# Substitutions in a helical minibinder against a DUF2442 protein

A phenylalanine lies on a strand of the bacterial DUF2442 domain-containing protein, offering an aromatic ring in a site otherwise made largely of aliphatic and acidic side chains. That site is the target of an 82-residue minibinder. All structures and binding outcomes described here come from computation, not from measurement.

Target sequence: MKIAAVVPLEDHILFVEAEDGSTGVFDLTPYLAAEAFAPLQDHAEFLAVHNGGYFLEWPCGADLSADTIEANLKAVPPDIA

Starting binder sequence: SLRELKYEFIMEIIRVLVRLVKKGAQDETLKKAIKDLRKEFEKEFEKIEDEKEREEFVSTMDREMEQLLEFFLRRARRLRAQ

This is the structural model for those sequences.
């Protein structure tokens, strides 16, 4: 998966759009216990996410691979109905 | 649970806005659709019995709604300019 866009939301949720147009949300909360991710509990730090295409990264040094995001993404259902 | 309601609201916002942007909808159409969706969810938000909890939850949902709306407005404007 290549990441086209990311929007940081409240409660450590990320809206993610893939390059193929698929969308979903990713919950970062389980990762906050790890030392590398603990600084993201500061909302200003969380908001500063940068899209590296195949990864997301933060100024504090935390990073998150697109493969990890894809494996745990809660996909938005297509509008069929 | 409040977490389930949060995801339901966010996912519906995304679904509606993705559809409208694909159709080339104008800014006013996107804004109206989100206003209508927000109104539909009012009944669910009112089910939160604790007033302080309800106010905090609704305030958070409104901020997230505005963030998503702004993202999709910018995307729609870029696509229409092509």
């Amino acid at each position: 998966m290549k990441i086209a866009a990311v929007v940081p939301l409240e409660d450590h949720i990320l809206f993610v759009e893939a390059e193929d147009g698929s969308t979903g949300v990713f919950d970062l909360t389980p990762y906050l216990a790890a030392e590398a991710f603990a600084p993201l509990q500061d909302h200003a730090e969380f908001l500063a996410v940068h899209n590296g295409g195949y990864f997301l990264e933060w100024p504090c040094g935390a990073d998150l691979s697109a493969d990890t995001i894809e494996a745990n993404l809660k996909a938005v259902p297509p509008d069929i109905a | 649970s409040l977490r389930e309601l949060k995801y339901e609201f966010i996912m519906e916002i995304i679904r509606v806005l993705v559809r409208l942007v694909k159709k080339g909808a104008q800014d006013e159409t996107l804004k109206k659709a989100i206003k209508d969706l927000r109104k539909e969810f009012e009944k669910e938000f009112e089910k939160i019995e604790d007033e302080k909890e309800r106010e905090e939850f609704v305030s958070t949902m409104d901020r997230e709604m505005e963030q998503l709306l702004e993202f999709f407005l910018r995307r729609a404007r870029r696509l229409r300019a092509q």

The phenylalanine is target F15, and the binder approaches it with I14 from helix 1 and with L68, F71 and F72 from helix 3. Elsewhere, basic binder residues form salt bridges with target E10, D11, E17, D27 and D79. Each round makes one or more substitutions in the parent sequence, meaning the best design so far, and only a variant that ranks better replaces it.

## Round 1: F71L

Binder F71, on helix 3, rests against target A5, V7 and F15. With leucine in its place, the design ranks far worse, and no reliable binding pose emerges. Leucine is hydrophobic but smaller, and it probably cannot cover these strand residues as a flat ring does. F71 stays.

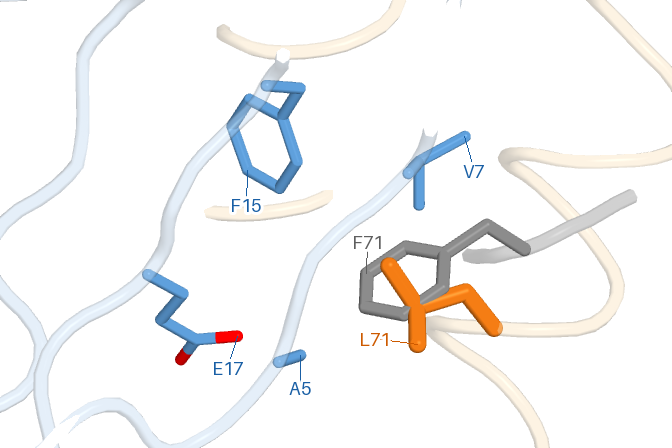
F71L, with the old side chain in gray, the new one in orange, and target A5, V7, F15 and E17 in blue. These views use one predicted model apiece and draw its polar contacts as dashes; the text goes by what most predictions agree on, which may be fewer bonds.

## Round 2: R3K/V18M/K22R

These substitutions all fall on helix 1, where R3 forms a salt bridge with target D27, V18 grazes target T23, and K22 has no consistent partner. The combination is predicted to boost binding and becomes the parent sequence.

K3 preserves the salt bridge, the longer M18 packs against T23, and R22 just reaches target G21. Binder R63 also settles against target E10, while binder K6 loses its hydrogen bond to the E10 backbone and binder I10 leaves target L9. The added packing may help, but no single substitution can be credited.

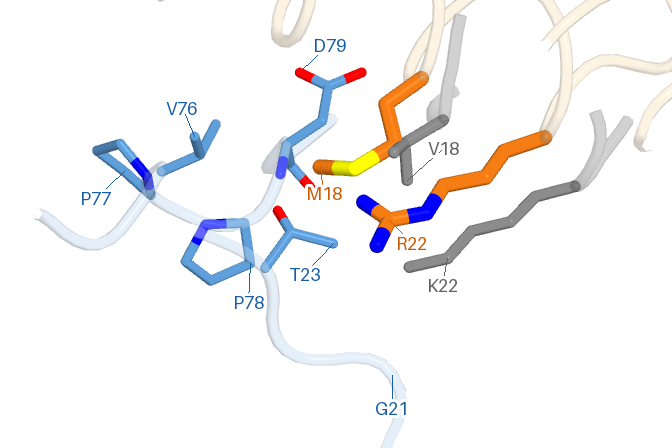
V18M and K22R, shown with target G21, T23 and V76 through D79.

## Round 3: R75K

On helix 3, R75 pairs with the carboxylate of target E17. A lysine here ranks about the same, so the parent sequence keeps its arginine. K75 makes the same salt bridge, which suggests that either long, positive side chain can serve. Elsewhere, binder Q67 hydrogen-bonds to the backbone of target P8, and binder R63 loses its packing against target E10.

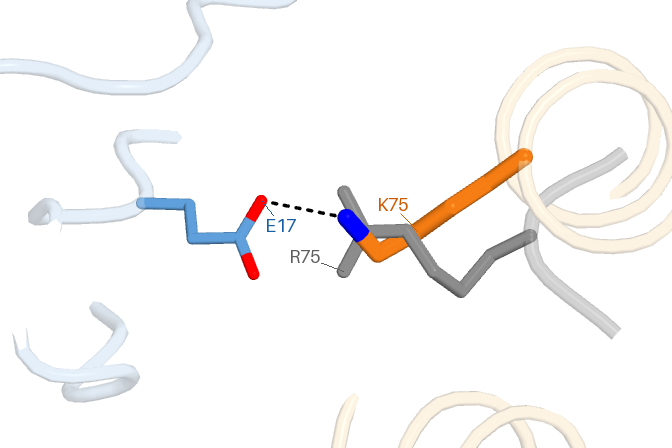
R75K beside target E17.

## Round 4: M18R/L68A/F71K

In the parent sequence, M18 lies against target T23, L68 against target L9 and F15, and F71 over target A5, V7 and F15. Replacing them together is strongly disfavored by the calculation, which cannot place the binder with confidence. A likely cause is the exchange of nonpolar packing for charged groups and a short methyl, though this round cannot apportion the damage. None of the substitutions is kept.

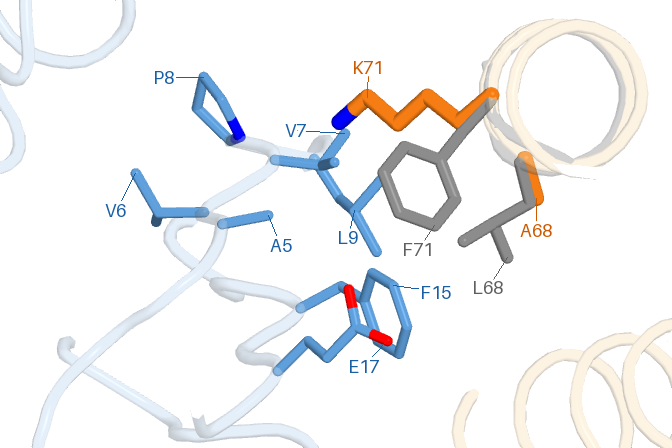
F71K and L68A laid onto the parent pose, with target residues including A5, V7, L9 and F15.

## Round 5: F71G

Glycine removes the whole side chain that binder position 71 lays on target A5, V7 and F15. The variant ranks far worse and has no dependable pose. Lost packing is the simplest explanation, and the flexibility of glycine may also weaken helix 3.

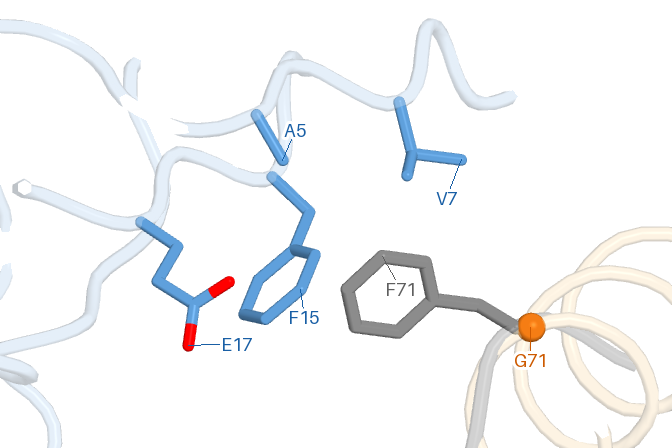
F71G superimposed on the parent pose, with target A5, V7, F15 and E17.

## Round 6: K6V/T60F/R75N

Binder K6 forms a salt bridge with target D11 and leans on target I13. On helix 3, T60 touches target E10 and R75 pairs with target E17. The triple substitution is predicted to diminish binding and is set aside.

Neither V6 nor N75 holds a steady contact, and F60 only brushes D11. The pose shifts: binder M11 reaches target F15 and binder R22 pairs with E17, but binder Y7 and I14 lose packing, and binder E64 comes close to the like charge of E10. Giving up the original salt bridges plausibly contributes, although the individual effects cannot be separated.

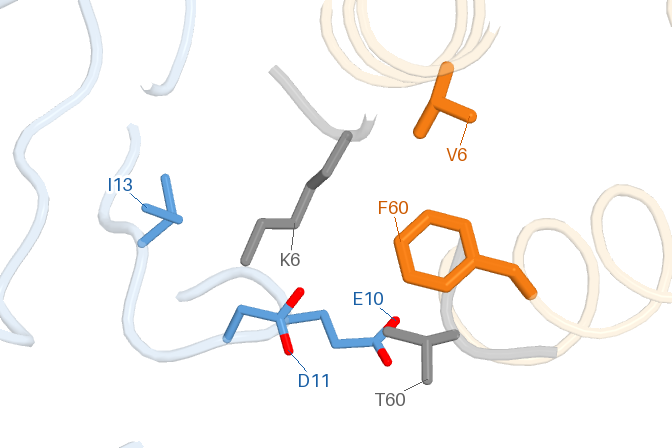
T60F and K6V, with target E10, D11 and I13.

## Round 7: K6Y

Here the helix 1 lysine that contacts target D11 and I13 changes alone, to tyrosine. The calculation heavily disfavors this substitution and yields no trustworthy complex. A neutral ring cannot replace the charge pairing with D11, and its bulk may be hard to accommodate. Bulk could also explain why the variant carrying the smaller V6 retains a pose.

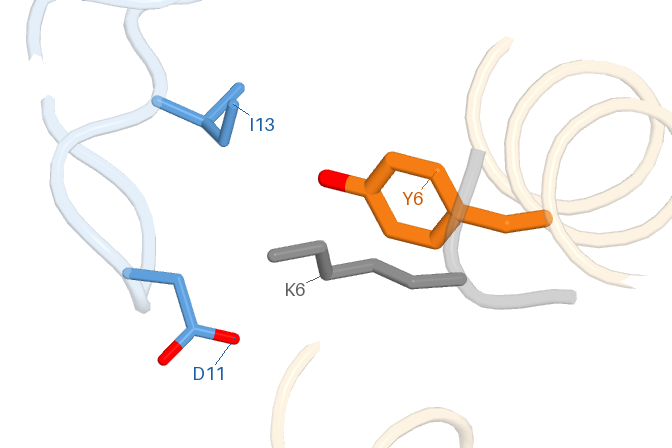
K6Y next to target D11 and I13.

## Round 8: L68R

Binder L68 sits against the hydrophobic side chains of target L9 and F15. Arginine at this position is predicted to diminish binding sharply, leaving the arrangement of the complex uncertain. Its long, charged side chain probably fits poorly here, and burying it would strip away water without supplying an acidic partner.

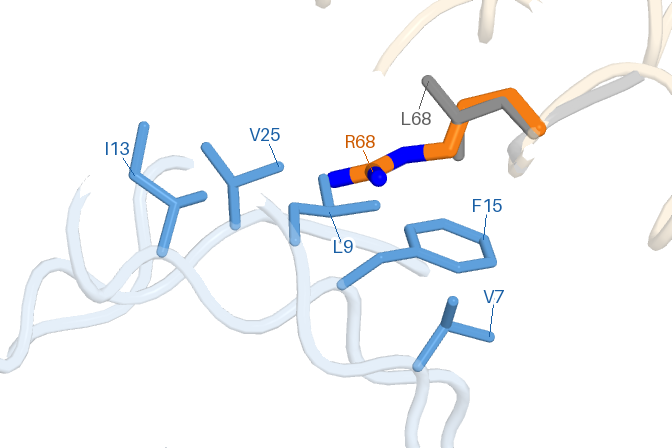
L68R laid onto the parent pose, with target V7, L9, I13, F15 and V25.

## Round 9: F71A

Alanine leaves only a methyl group where binder F71 spans target A5, V7 and F15. This design ranks far worse, with no credible pose. Because alanine suits a helix well, the result points to the missing ring, more than backbone flexibility, as the problem it shares with F71G.

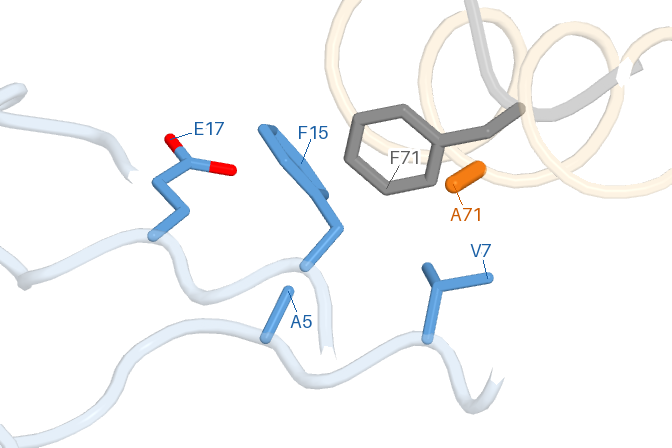
F71A, shown with target A5, V7, F15 and E17.

## Round 10: L68V

Valine shortens the helix 3 leucine that meets target L9 and F15 while keeping the position nonpolar. The substitution is strongly disfavored by the calculation, and no contacts can be reliably assigned. Hydrophobicity alone appears insufficient. Valine branches close to the backbone, so it may fall short of the target and sit less comfortably in the helix.

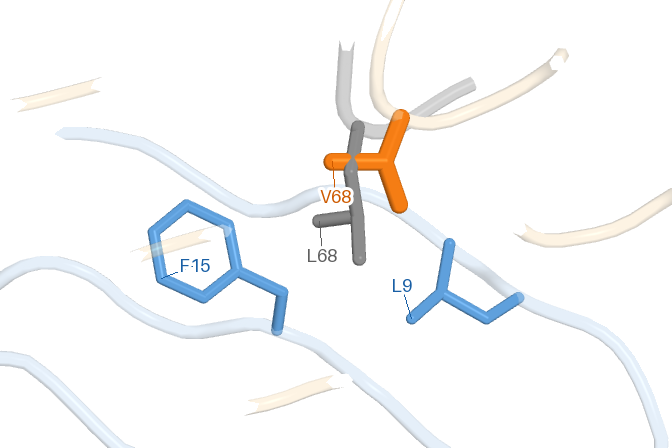
L68V beside target L9 and F15.

## Round 11: R75A

Binder R75, the salt-bridge partner of target E17, is cut back to alanine. The variant ranks worse. A75 makes no lasting contact with the target, and the other contacts are unchanged. Read alongside the neutral result for lysine, this suggests that the positive charge is the useful feature.

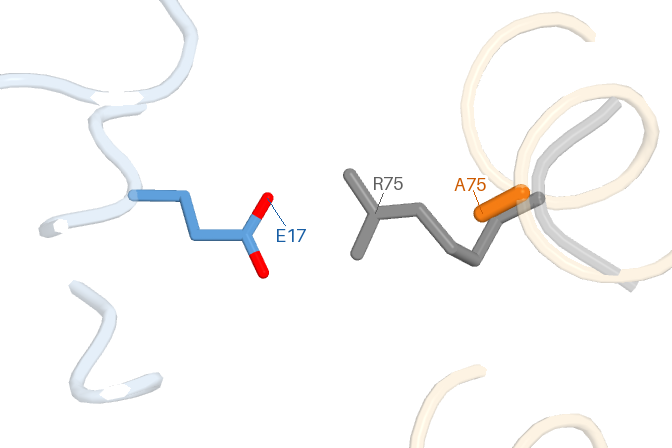
R75A, shown with target E17.

## Round 12: Y7R

On helix 1, Y7 lies across target I13, V25 and K74. Exchanging it for arginine is predicted to diminish binding, so the tyrosine remains.

R7 gives up that packing and forms a salt bridge with target D27. Among other adjustments, binder K3 gains a hydrogen bond to target T29 and binder I10 returns to target L9, while binder K6 loses contact with I13. The new charge pair, made with an aspartate that K3 already engages, apparently does not repay the lost nonpolar contact.

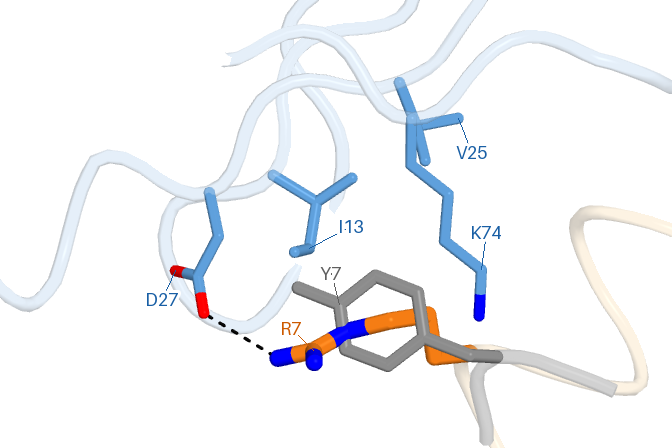
Y7R among target I13, V25, D27 and K74.

## Round 13: L68Y

Tyrosine puts a larger, aromatic side chain where binder L68 contacts target L9 and F15. The design ranks far worse and finds no well-defined position on the target. The ring and its hydroxyl may crowd a space that leucine fills well.

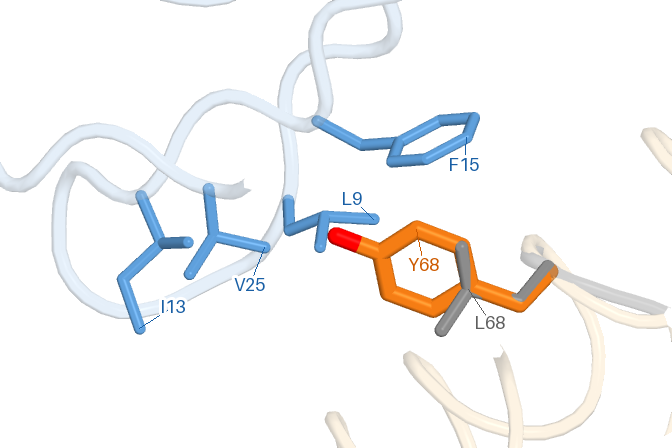
L68Y superimposed on the parent pose, with target L9, I13, F15 and V25.

## Round 14: R75I

Isoleucine replaces the helix 3 arginine that pairs with target E17. This is predicted to diminish binding greatly, and the pose becomes unreliable. Loss of the salt bridge cannot be the whole reason, since alanine loses it at a smaller cost. A branched, nonpolar group may also disturb the helix or sit poorly near the carboxylate, but there are no contacts to confirm this.

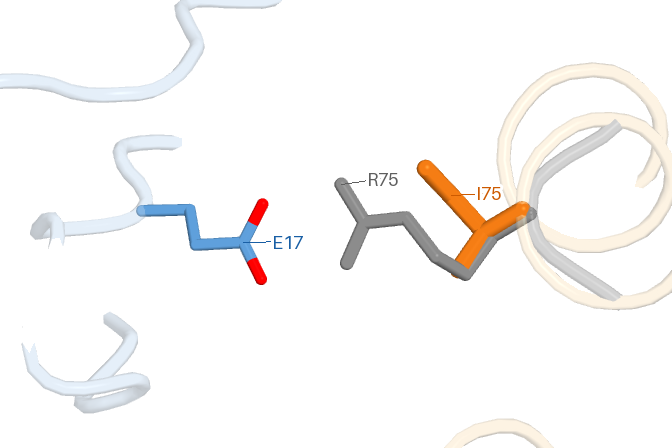
R75I laid onto the parent pose, with target E17.

## Round 15: L68A

Previously part of a triple substitution, L68A now alone trims the binder side chain facing target L9 and F15. The calculation strongly disfavors it and produces no convincing complex. Alanine probably leaves a gap in the packing. With smaller, larger and charged replacements all faring badly, position 68 seems to need the size and shape of leucine.

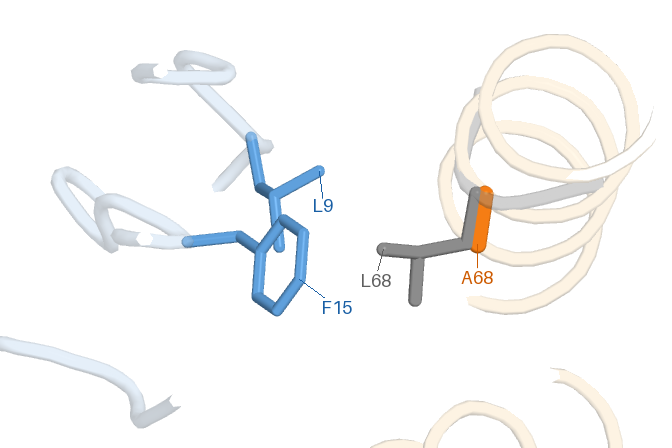
L68A placed on the parent pose, with target L9 and F15.

## Round 16: Y7I

Isoleucine replaces the helix 1 tyrosine that covers target I13, V25 and K74. The variant ranks far better and becomes the parent sequence.

I7 keeps only the contact with I13. One turn away, however, binder K3 now packs against I13 and hydrogen-bonds to target T29 and the backbone of target D11. Binder K6, M18 and R63 lose their packing against target I13, T23 and E10, respectively. A compact hydrophobic residue may let K3 settle closer while preserving the nonpolar contact that arginine at position 7 gives up.

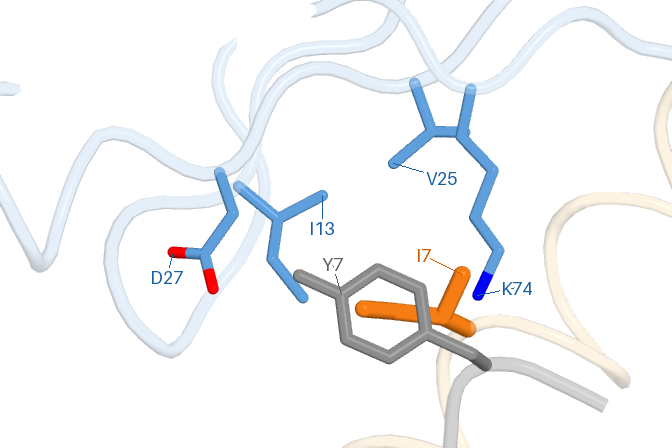
Y7I among target I13, V25, D27 and K74.

## Round 17: K3L/R19T/E64K

Binder K3 now engages target D11, I13, D27 and T29. Farther along helix 1, R19 packs and pairs with target D79, while E64 on helix 3 touches target E10 and hydrogen-bonds to its backbone. Together the substitutions are predicted to diminish binding severely, and they are dropped.

No dependable pose remains. K3L and R19T both remove positive partners of target aspartates, which is a plausible cause, but their effects cannot be distinguished from that of the charge reversal at position 64.

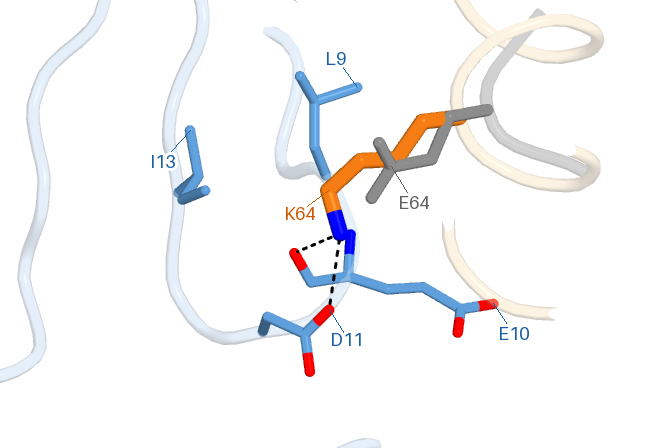
E64K, shown with target L9, E10, D11 and I13.

## Round 18: T60S

Binder T60 rests against target E10, and serine keeps its hydroxyl while removing its methyl group. The substitution is favored by the calculation and is carried forward. S60 forms a hydrogen bond with E10, binder I7 gains contact with target V25, and binder E64 and Q67 pack against target L9. The smaller side chain may orient its hydroxyl more freely and allow a closer fit nearby.

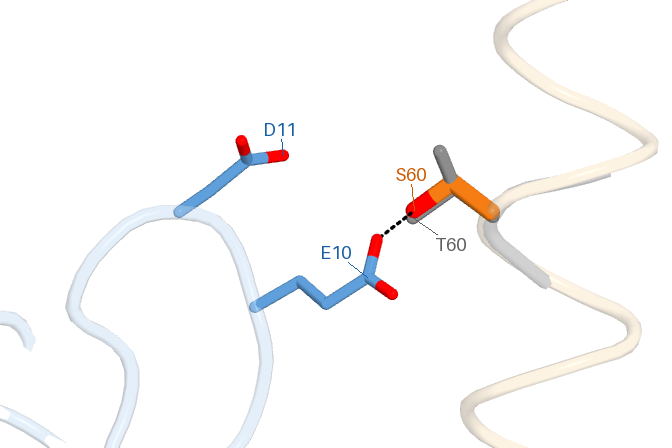
T60S beside target E10 and D11.

## The design with R3K/Y7I/V18M/K22R/T60S

The best design of the series combines the substitutions of rounds 2, 16 and 18. It ranks far better than the starting binder, and its interface is predicted with confidence.

Final binder sequence: SLKELKIEFIMEIIRVLMRLVRKGAQDETLKKAIKDLRKEFEKEFEKIEDEKEREEFVSSMDREMEQLLEFFLRRARRLRAQ

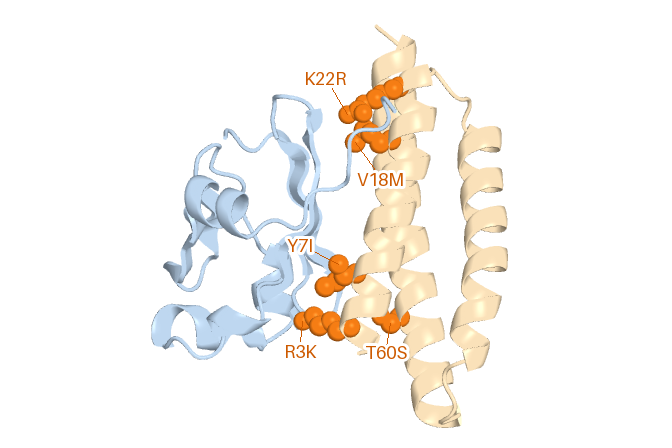
The whole final complex, with the target in pale blue, the binder in pale orange, and side chains that differ from the start as orange spheres.

## What this target wants from a binder

The predictions favor closely fitted hydrophobic side chains around target F15. Binder L68 and F71 tolerate none of the replacements tried, even conservative ones. Binder I10, M11, I14 and F72 extend this nonpolar surface in the model, although they are not varied here. At binder position 7, facing target I13 and V25, isoleucine is preferred to tyrosine, and tyrosine to arginine.

Around that core, the predictions favor positive side chains opposite the target's acids: binder K3 with D27, K6 with D11, and arginine or lysine at 75 with E17. Binder R15 and R19 pair with target D79, and binder R63 with target E10, though their separate contributions are untested. At binder position 60, a serine that hydrogen-bonds to E10 is preferred to threonine.

The changes to avoid, by these calculations, are shrinking F71, resizing or charging L68, placing tyrosine at position 6, and removing the positive charge at 75, especially in favor of isoleucine.